Engineer: An aspartate on a helix faces a pair of nanobody lysines at this site. The target is a bacterial stress-response A/B barrel domain-containing protein.

Target sequence: MRTLFHPLAATIWKNINRFVTNWKVFMPIRHLVLLRFKDAATAEQRQHLEQEFSALQSKISAVQSLEWGTNNSPEGLAKGFTHCFNLTFADEAARARYLPHPAHLAFVDILKPALDDVLVLDYAV

Starting nanobody: QLQLVESGGGLVQAGGSMRLSCAASRNIVDLVAGWHRQAPGKQRELVAKIFGEVTKYADSVKGRFTISRDNTKNTVYLQMNSLKVEDTAVYYCAASYALSIRDYWGQGTQVTVSS

Predicted complex (target, then binder):
């Protein structure tokens, strides 16, 4: 009886194991930050904060990607939140480097006084 | 809920040293912890804060005060050296998640520096 399929089965087995190992390595984290600004926060202050938040990607190597936008949902369910920032970290360790990073803390110092509320959700992808 | 209890305040002569402690009711490793102070007739001001290994100090205390934490004891410390009369204030422990707009506060401990 030929063993022609044995080398193929071994290749499939090795690929399955590599896939399982790679799955543990690829657990990116989405970090969603929704902002509700105080009424007193001017458009110029909001624009400055948008720029400074966006700049964290260049200042903090742990930030794999950053995108953001302002609410345009027609359903009226935003509860006063106007901004969503969506950051991606390669894994939990990258997030753990981001949270106490000096550039992040400096940004928080200028952000918090302008906020009425903040909502944060994190999930694995 | 998080409760913060300060201790270690009191009367000290100028040039002296004092250590304040802030005991937290639960693990605070993921929180920004800090000390604020309020002198009579003045607004409350940040003295020092710590998150992870990152610290920040008010200019008026740099080089004299050191903030530290012991996460196994859920405690934050403020070592105050070379104390001056102008350091006289009620010192408050505070903690929050980095983006939280709401802080947890202790009740405060009086520090009085006499000349």
């Amino acid at each position: 009886m030929r063993t022609l399929f044995h080398p193929l089965a071994a290749t499939i087995w090795k690929n399955i194991n590599r896939f399982v190992t790679n799955w543990k390595v690829f657990m990116p984290i989405r970090h969603l930050v929704l902002l509700r600004f105080k009424d007193a926060a001017t458009a110029e202050q909001r624009q400055h904060l948008e720029q400074e938040f966006s700049a964290l990607q260049s200042k903090i190597s742990a930030v794999q990607s950053l995108e953001w936008g302002t609410n345009n949902s027609p359903e009226g369910l935003a509860k006063g939140f106007t901004h969503c920032f969506n950051l991606t970290f390669a894994d939990e360790a990258a997030r753990a480097r981001y949270l106490p990073h000096p550039a992040h803390l400096a940004f928080v110092d200028i952000l918090k006084p302008a906020l009425d509320d903040v909502l944060v959700l994190d999930y694995a992808v | 809920q998080l409760q913060l209890v300060e201790s270690g305040g009191g009367l000290v002569q100028a040039g002296g040293s004092m250590r304040l402690s802030c005991a937290a009711s639960r693990n605070i490793v993921d929180l920004v912890a800090g000390w604020h102070r309020q002198a009579p007739g003045k607004q409350r001001e940040l003295v020092a804060k710590i998150f992870g290994e990152v610290t920040k100090y008010a200019d008026s205390v740099k080089g004299r005060f050191t903030i530290s934490r012991d996460n196994t004891k859920n405690t934050v410390y403020l070592q105050m050296n070379s104390l001056k009369v102008e350091d006289t204030a009620v010192y408050y422990c505070a903690a929050s998640y980095a983006l939280s707009i709401r802080d947890y506060w202790g009740q405060g401990t009086q520090v009085t520096v006499s000349s």

How do they meet?

Analyst: That aspartate is target D109, salt-bridged to binder K49 and K56 in CDR2. Binder F51 and V54 rest on a nonpolar patch around target L105, while CDR3 reaches target V33, V108, K112 and D117. Numbering is sequential along each chain and follows no antibody scheme. Every structure, gain and loss here is a computational estimate rather than a measurement.

Engineer: Explain what L99->Y in the binder's CDR3 does to predicted binding.

Analyst: It impairs predicted binding. The leucine lies against target V33 and V108. Tyrosine is larger and carries a hydroxyl, which may suit these valines less well, but the variant has no reliable pose to show why.

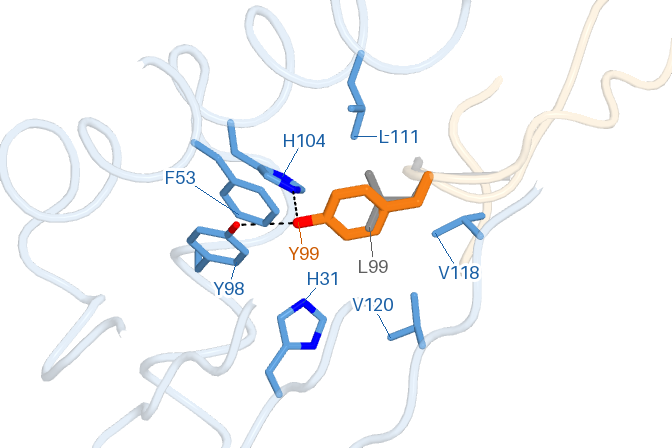
Binder L99->Y, with the old side chain gray, the new one orange and target residues including F53, Y98 and H104 blue. In every panel, a dashed line is a polar contact in that particular model; the text counts only contacts that most of the models share.

Engineer: Is I101->H, also in CDR3, an improvement over the current lead?

Analyst: No, it is predicted to be a step backward. The isoleucine rests against target D117. Histidine could in principle hydrogen-bond to an aspartate, but its placement is too uncertain to support that.

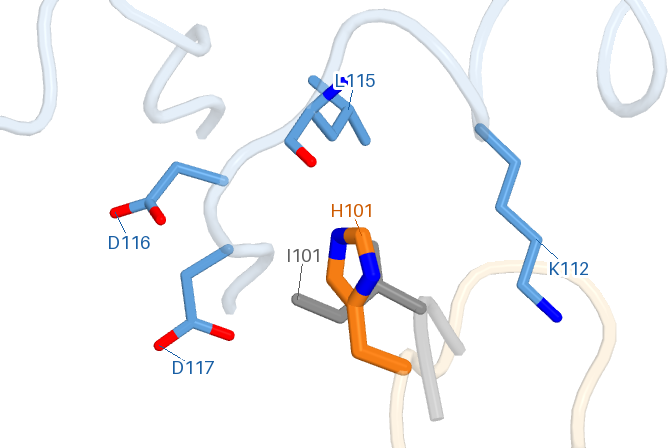
Binder I101->H with target K112, L115, D116 and D117.

Engineer: How does K56->H in CDR2 alter the way the binder recognises the target?

Analyst: Modelled recognition worsens. The lysine forms a salt bridge with target D109. Histidine is shorter and mostly uncharged, so it probably cannot replace that pairing, though its pose is unresolved.

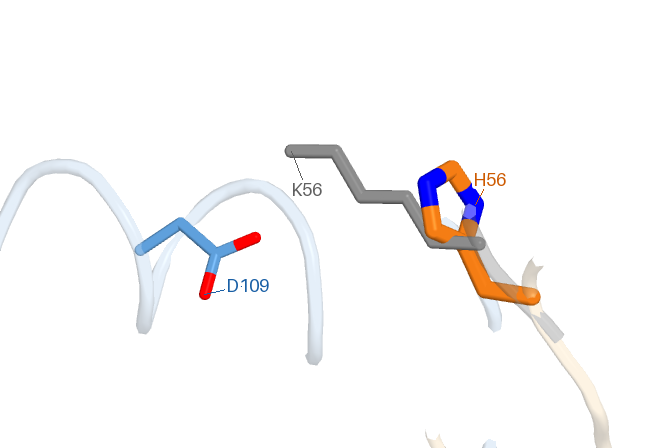
Binder K56->H with target D109.

Engineer: Does K49->I in CDR2 lose or gain predicted affinity?

Analyst: It loses a great deal of predicted affinity. This lysine also pairs with target D109, and isoleucine offers a carboxylate neither charge nor a hydrogen bond. That is the likely cost, although no dependable pose emerges.

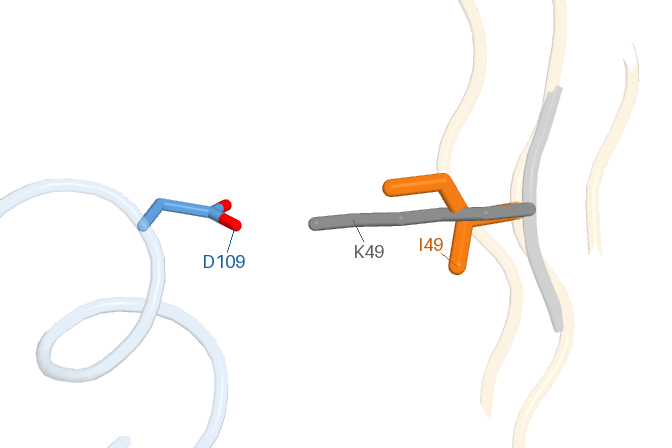
Binder K49->I, laid onto the earlier design's pose, with target D109.

Engineer: Can the binder's L99->F variant out-bind the current lead in the predictions?

Analyst: No, it is predicted to fall far short. The leucine fits against target V33 and V108, whereas the phenylalanine cannot be placed with confidence. Since tyrosine also loses, the rigid ring is a likelier problem than the hydroxyl.

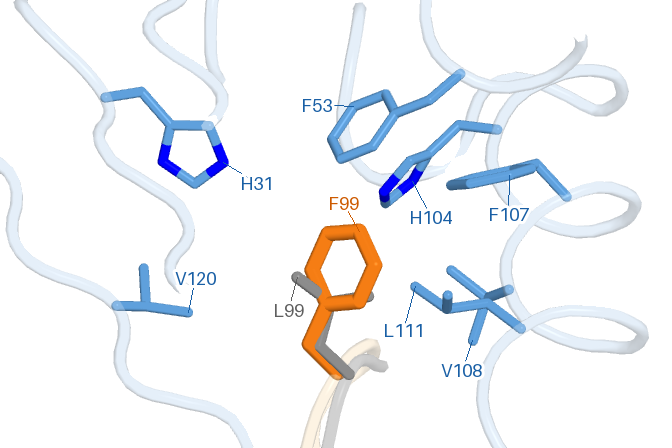
Binder L99->F with target residues including F53, H104, F107 and V108.

Engineer: What is S96->G in CDR3 expected to do to binding?

Analyst: It enhances predicted binding, and this variant becomes the current lead. The serine only grazes target K112, and glycine makes no lasting target contact, so the contacts don't explain the gain. Glycine may let the loop adopt a more suitable shape.

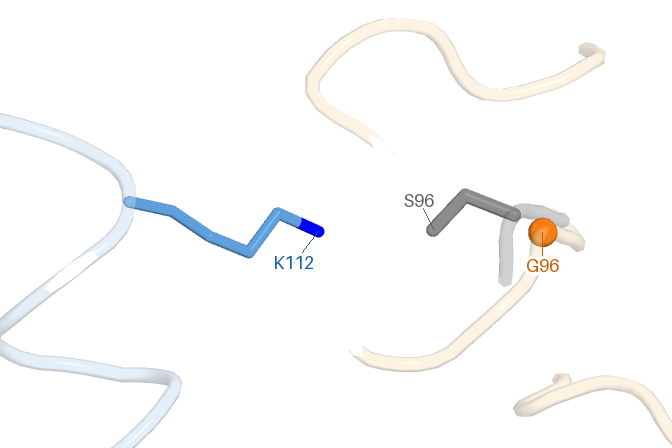
Binder S96->G with target K112.

Engineer: Is K49->F in CDR2 an improvement over that lead?

Analyst: No, it is a large step backward in the predictions. The charge that pairs with target D109 is removed, and the ring has no trustworthy placement. With isoleucine also faring badly, nonpolar bulk appears to be no substitute for this lysine.

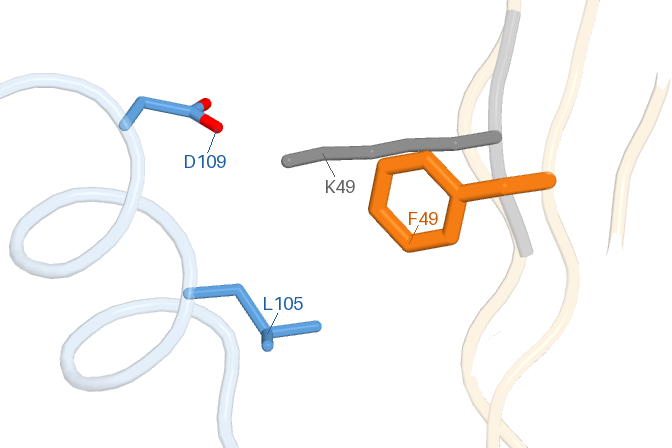
Binder K49->F with target L105 and D109.

Engineer: How does V54->T in CDR2 alter recognition?

Analyst: Predicted recognition improves, and the mutation joins S96->G in the current lead. Threonine keeps valine's contacts with target P102 and L105 and adds a hydrogen bond to the backbone of target P100. The side chains are nearly the same shape, so the hydroxyl probably supplies the gain without disturbing the fit.

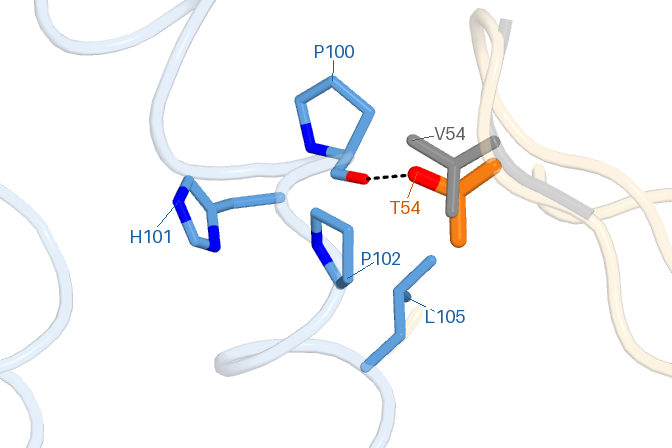
Binder V54->T with target P100, H101, P102 and L105.

Engineer: Tell me whether T54->L at that same position loses or gains computed affinity.

Analyst: It loses computed affinity heavily. Leucine touches target P100, H101 and P102, but gives up the backbone hydrogen bond and the contact with target L105. It seems to fit this spot less well than a short polar side chain. A salt bridge from binder D103 to target K112, present at the start but absent in the current lead, returns without rescuing the variant.

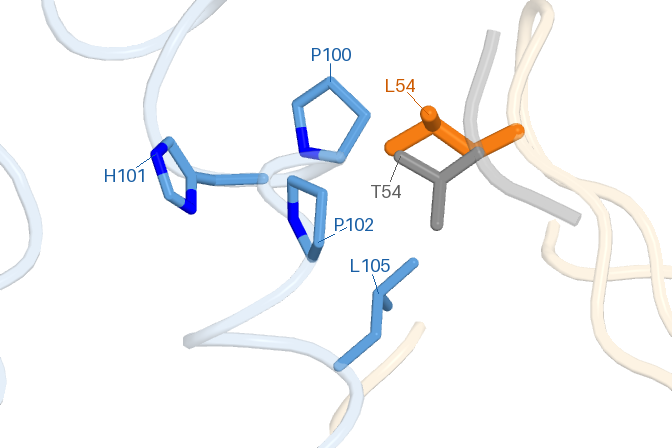
Binder T54->L with target P100, H101, P102 and L105.

Engineer: Is S100->W in CDR3 expected to out-bind the current lead?

Analyst: No, its predicted binding falls far short. Tryptophan keeps serine's backbone hydrogen bond to target K112, and binder D103 gains its salt bridge there. However, binder A98 loses the backbone hydrogen bond it makes to K112 in the current lead. The large ring adds no packing and may distort the loop.

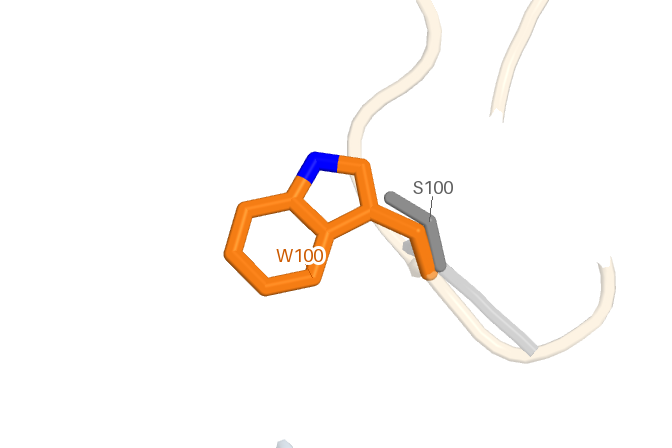
Binder S100->W, with no target residue close enough to be drawn.

Engineer: Explain what the binder's L99->Y does to modelled binding when made on the current lead.

Analyst: It impairs modelled binding here too. Tyrosine retains leucine's contacts with target V33 and V108, reaches target F53, H104, L111 and V118, and hydrogen-bonds to target Y98 and H104. Yet binder A98 loses its backbone bond to target K112. Accommodating the ring may pull the loop out of position, so more contact need not mean a better design.

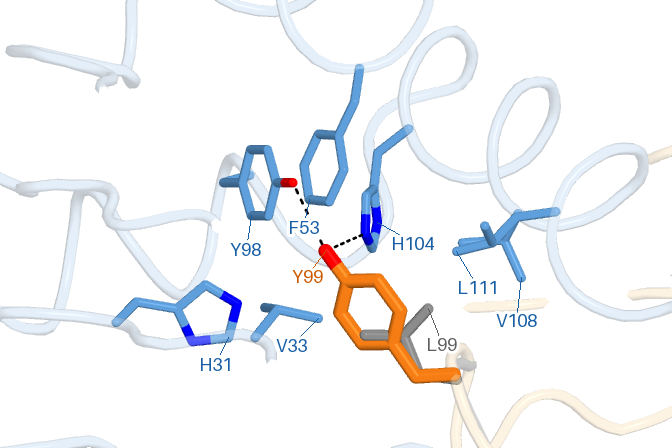
Binder L99->Y with target residues including V33, Y98, H104 and V108.

Engineer: Is A98->W in CDR3 an improvement?

Analyst: No, it is computed to be a major step backward. Alanine's backbone hydrogen bond to target K112 gives way to ring contacts with target H31, L99, H104 and V108, while binder D103 pairs with K112. The bulk probably shifts the backbone, at a cost the new contacts don't repay.

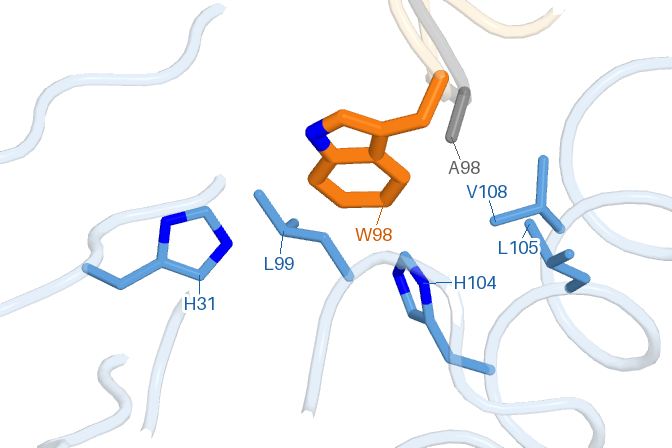
Binder A98->W with target H31, L99, H104, L105 and V108.

Engineer: How does T54->W in CDR2 change recognition of the target?

Analyst: Predicted recognition worsens sharply. Tryptophan still lies against target P102 and L105, but the hydrogen bond to target P100 is gone. Valine lacks that bond too and trails threonine less severely, which suggests that size adds to the penalty for both leucine and tryptophan.

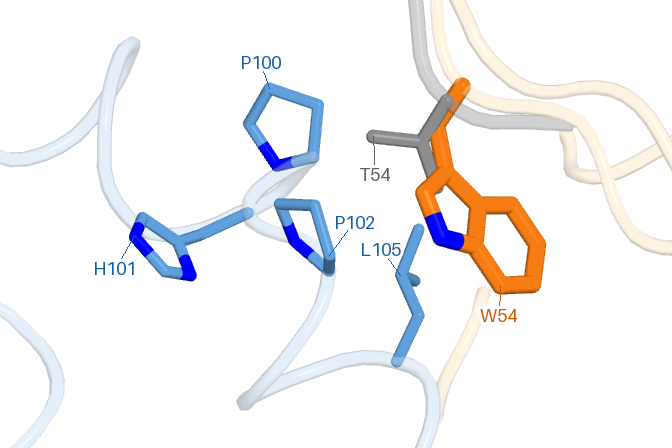
Binder T54->W with target P100, H101, P102 and L105.

Engineer: Does F51->E in CDR2 gain or lose predicted affinity?

Analyst: It loses predicted affinity by a wide margin. Phenylalanine covers target L99, P100 and L105, while glutamate keeps only P100. A carboxylate is probably a poor partner for this nonpolar patch. Binder A98 now touches target V108 and binder D103 pairs with target K112, without making up the difference.

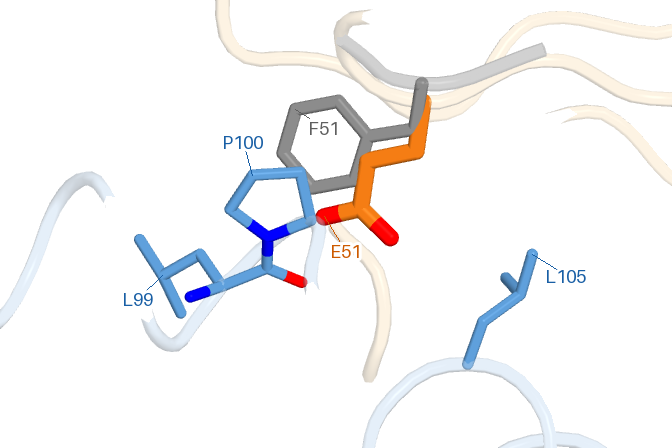
Binder F51->E with target L99, P100 and L105.

Engineer: Can A98->M in CDR3 out-bind the current lead, as modelled?

Analyst: No, modelled binding is far weaker. Methionine settles against target H104, L105 and V108, but alanine's backbone bond to target K112 disappears, and binder F51 loses contact with L105. The binder's D103 salt bridge again forms. As with tryptophan, a larger side chain seems to disrupt the existing fit.

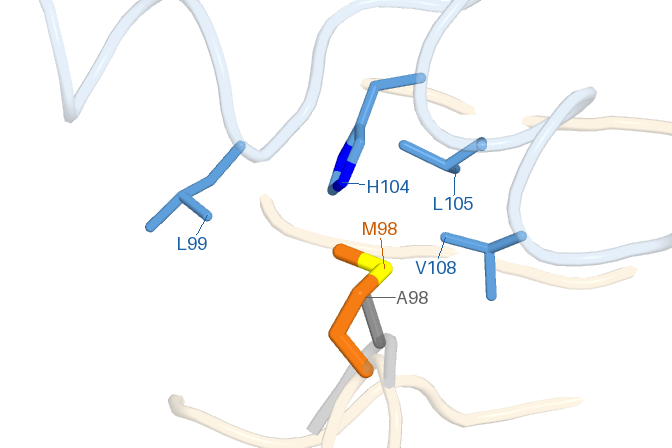
Binder A98->M with target L99, H104, L105 and V108.

Engineer: What does V32->R in CDR1 do to predicted binding?

Analyst: It enhances predicted binding and is carried into the current lead. Valine scarcely reaches target L105. Arginine lies against that leucine and forms a salt bridge with target D109, alongside binder K49 and K56. Its long stem and charged tip appear well matched to a nonpolar residue beside an acidic one.

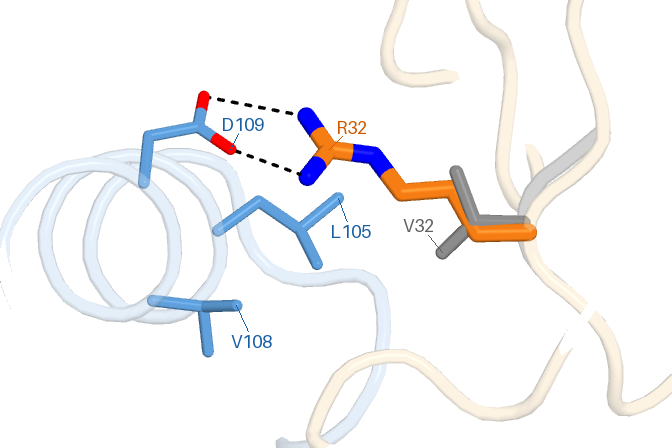
Binder V32->R with target L105, V108 and D109.

Engineer: Is F51->G in CDR2 an improvement over the current lead?

Analyst: No, it is predicted to be far worse. The ring's packing against target L99, P100 and L105 dwindles to glancing contact with P100, P102 and L105. Binder R32 and K49 lose their salt bridges to target D109, R32 ends up near the like charge of target K112, and binder T54 loses its hydrogen bond. New contacts from binder Y97 to target L99 and binder A98 to target V108 don't compensate. The ring probably helps hold its neighbours in place.

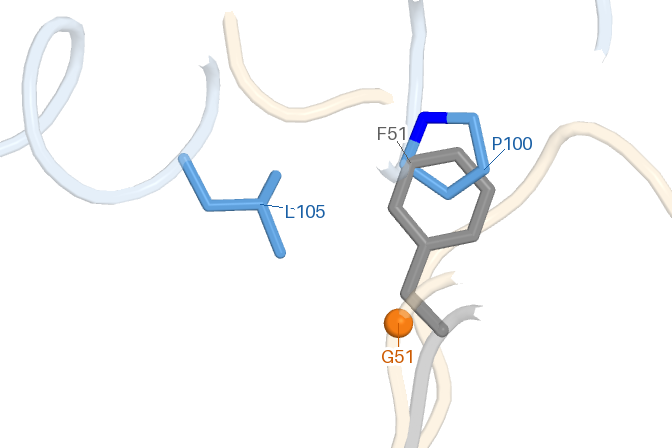
Binder F51->G, with the old binder laid onto the new pose, beside target P100 and L105.

Engineer: Which design ranks best overall?

Analyst: The one carrying V32->R + V54->T + S96->G. It ranks far above the start in the predictions, and its interface is modelled with confidence.

Final nanobody: QLQLVESGGGLVQAGGSMRLSCAASRNIVDLRAGWHRQAPGKQRELVAKIFGETTKYADSVKGRFTISRDNTKNTVYLQMNSLKVEDTAVYYCAAGYALSIRDYWGQGTQVTVSS

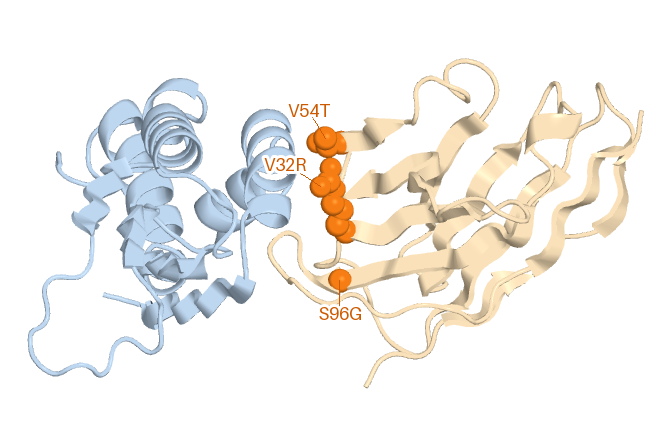
The whole final complex, with the target pale blue, the binder pale orange and the side chains that differ from the start as orange spheres.

Engineer: What does this target want from a binder?

Analyst: The predictions favor long, positive side chains around target D109, supplied by binder R32, K49 and K56. On the neighbouring nonpolar patch, they favor an aromatic ring at binder 51 and a compact threonine at 54 that both packs and hydrogen-bonds to the target backbone.

In CDR3, they favor glycine at 96 and small residues at 98 and 100, whose backbones bond to target K112. Aliphatic side chains complete the fit, with binder L99 against target V108 and binder I101 against target L115 and D117.

They disfavor replacing the binder's lysines at 49 and 56 with neutral residues, removing the ring at 51, putting histidine at 101, or adding bulk at 54, 98, 99 or 100, even where the larger side chain touches more of the target.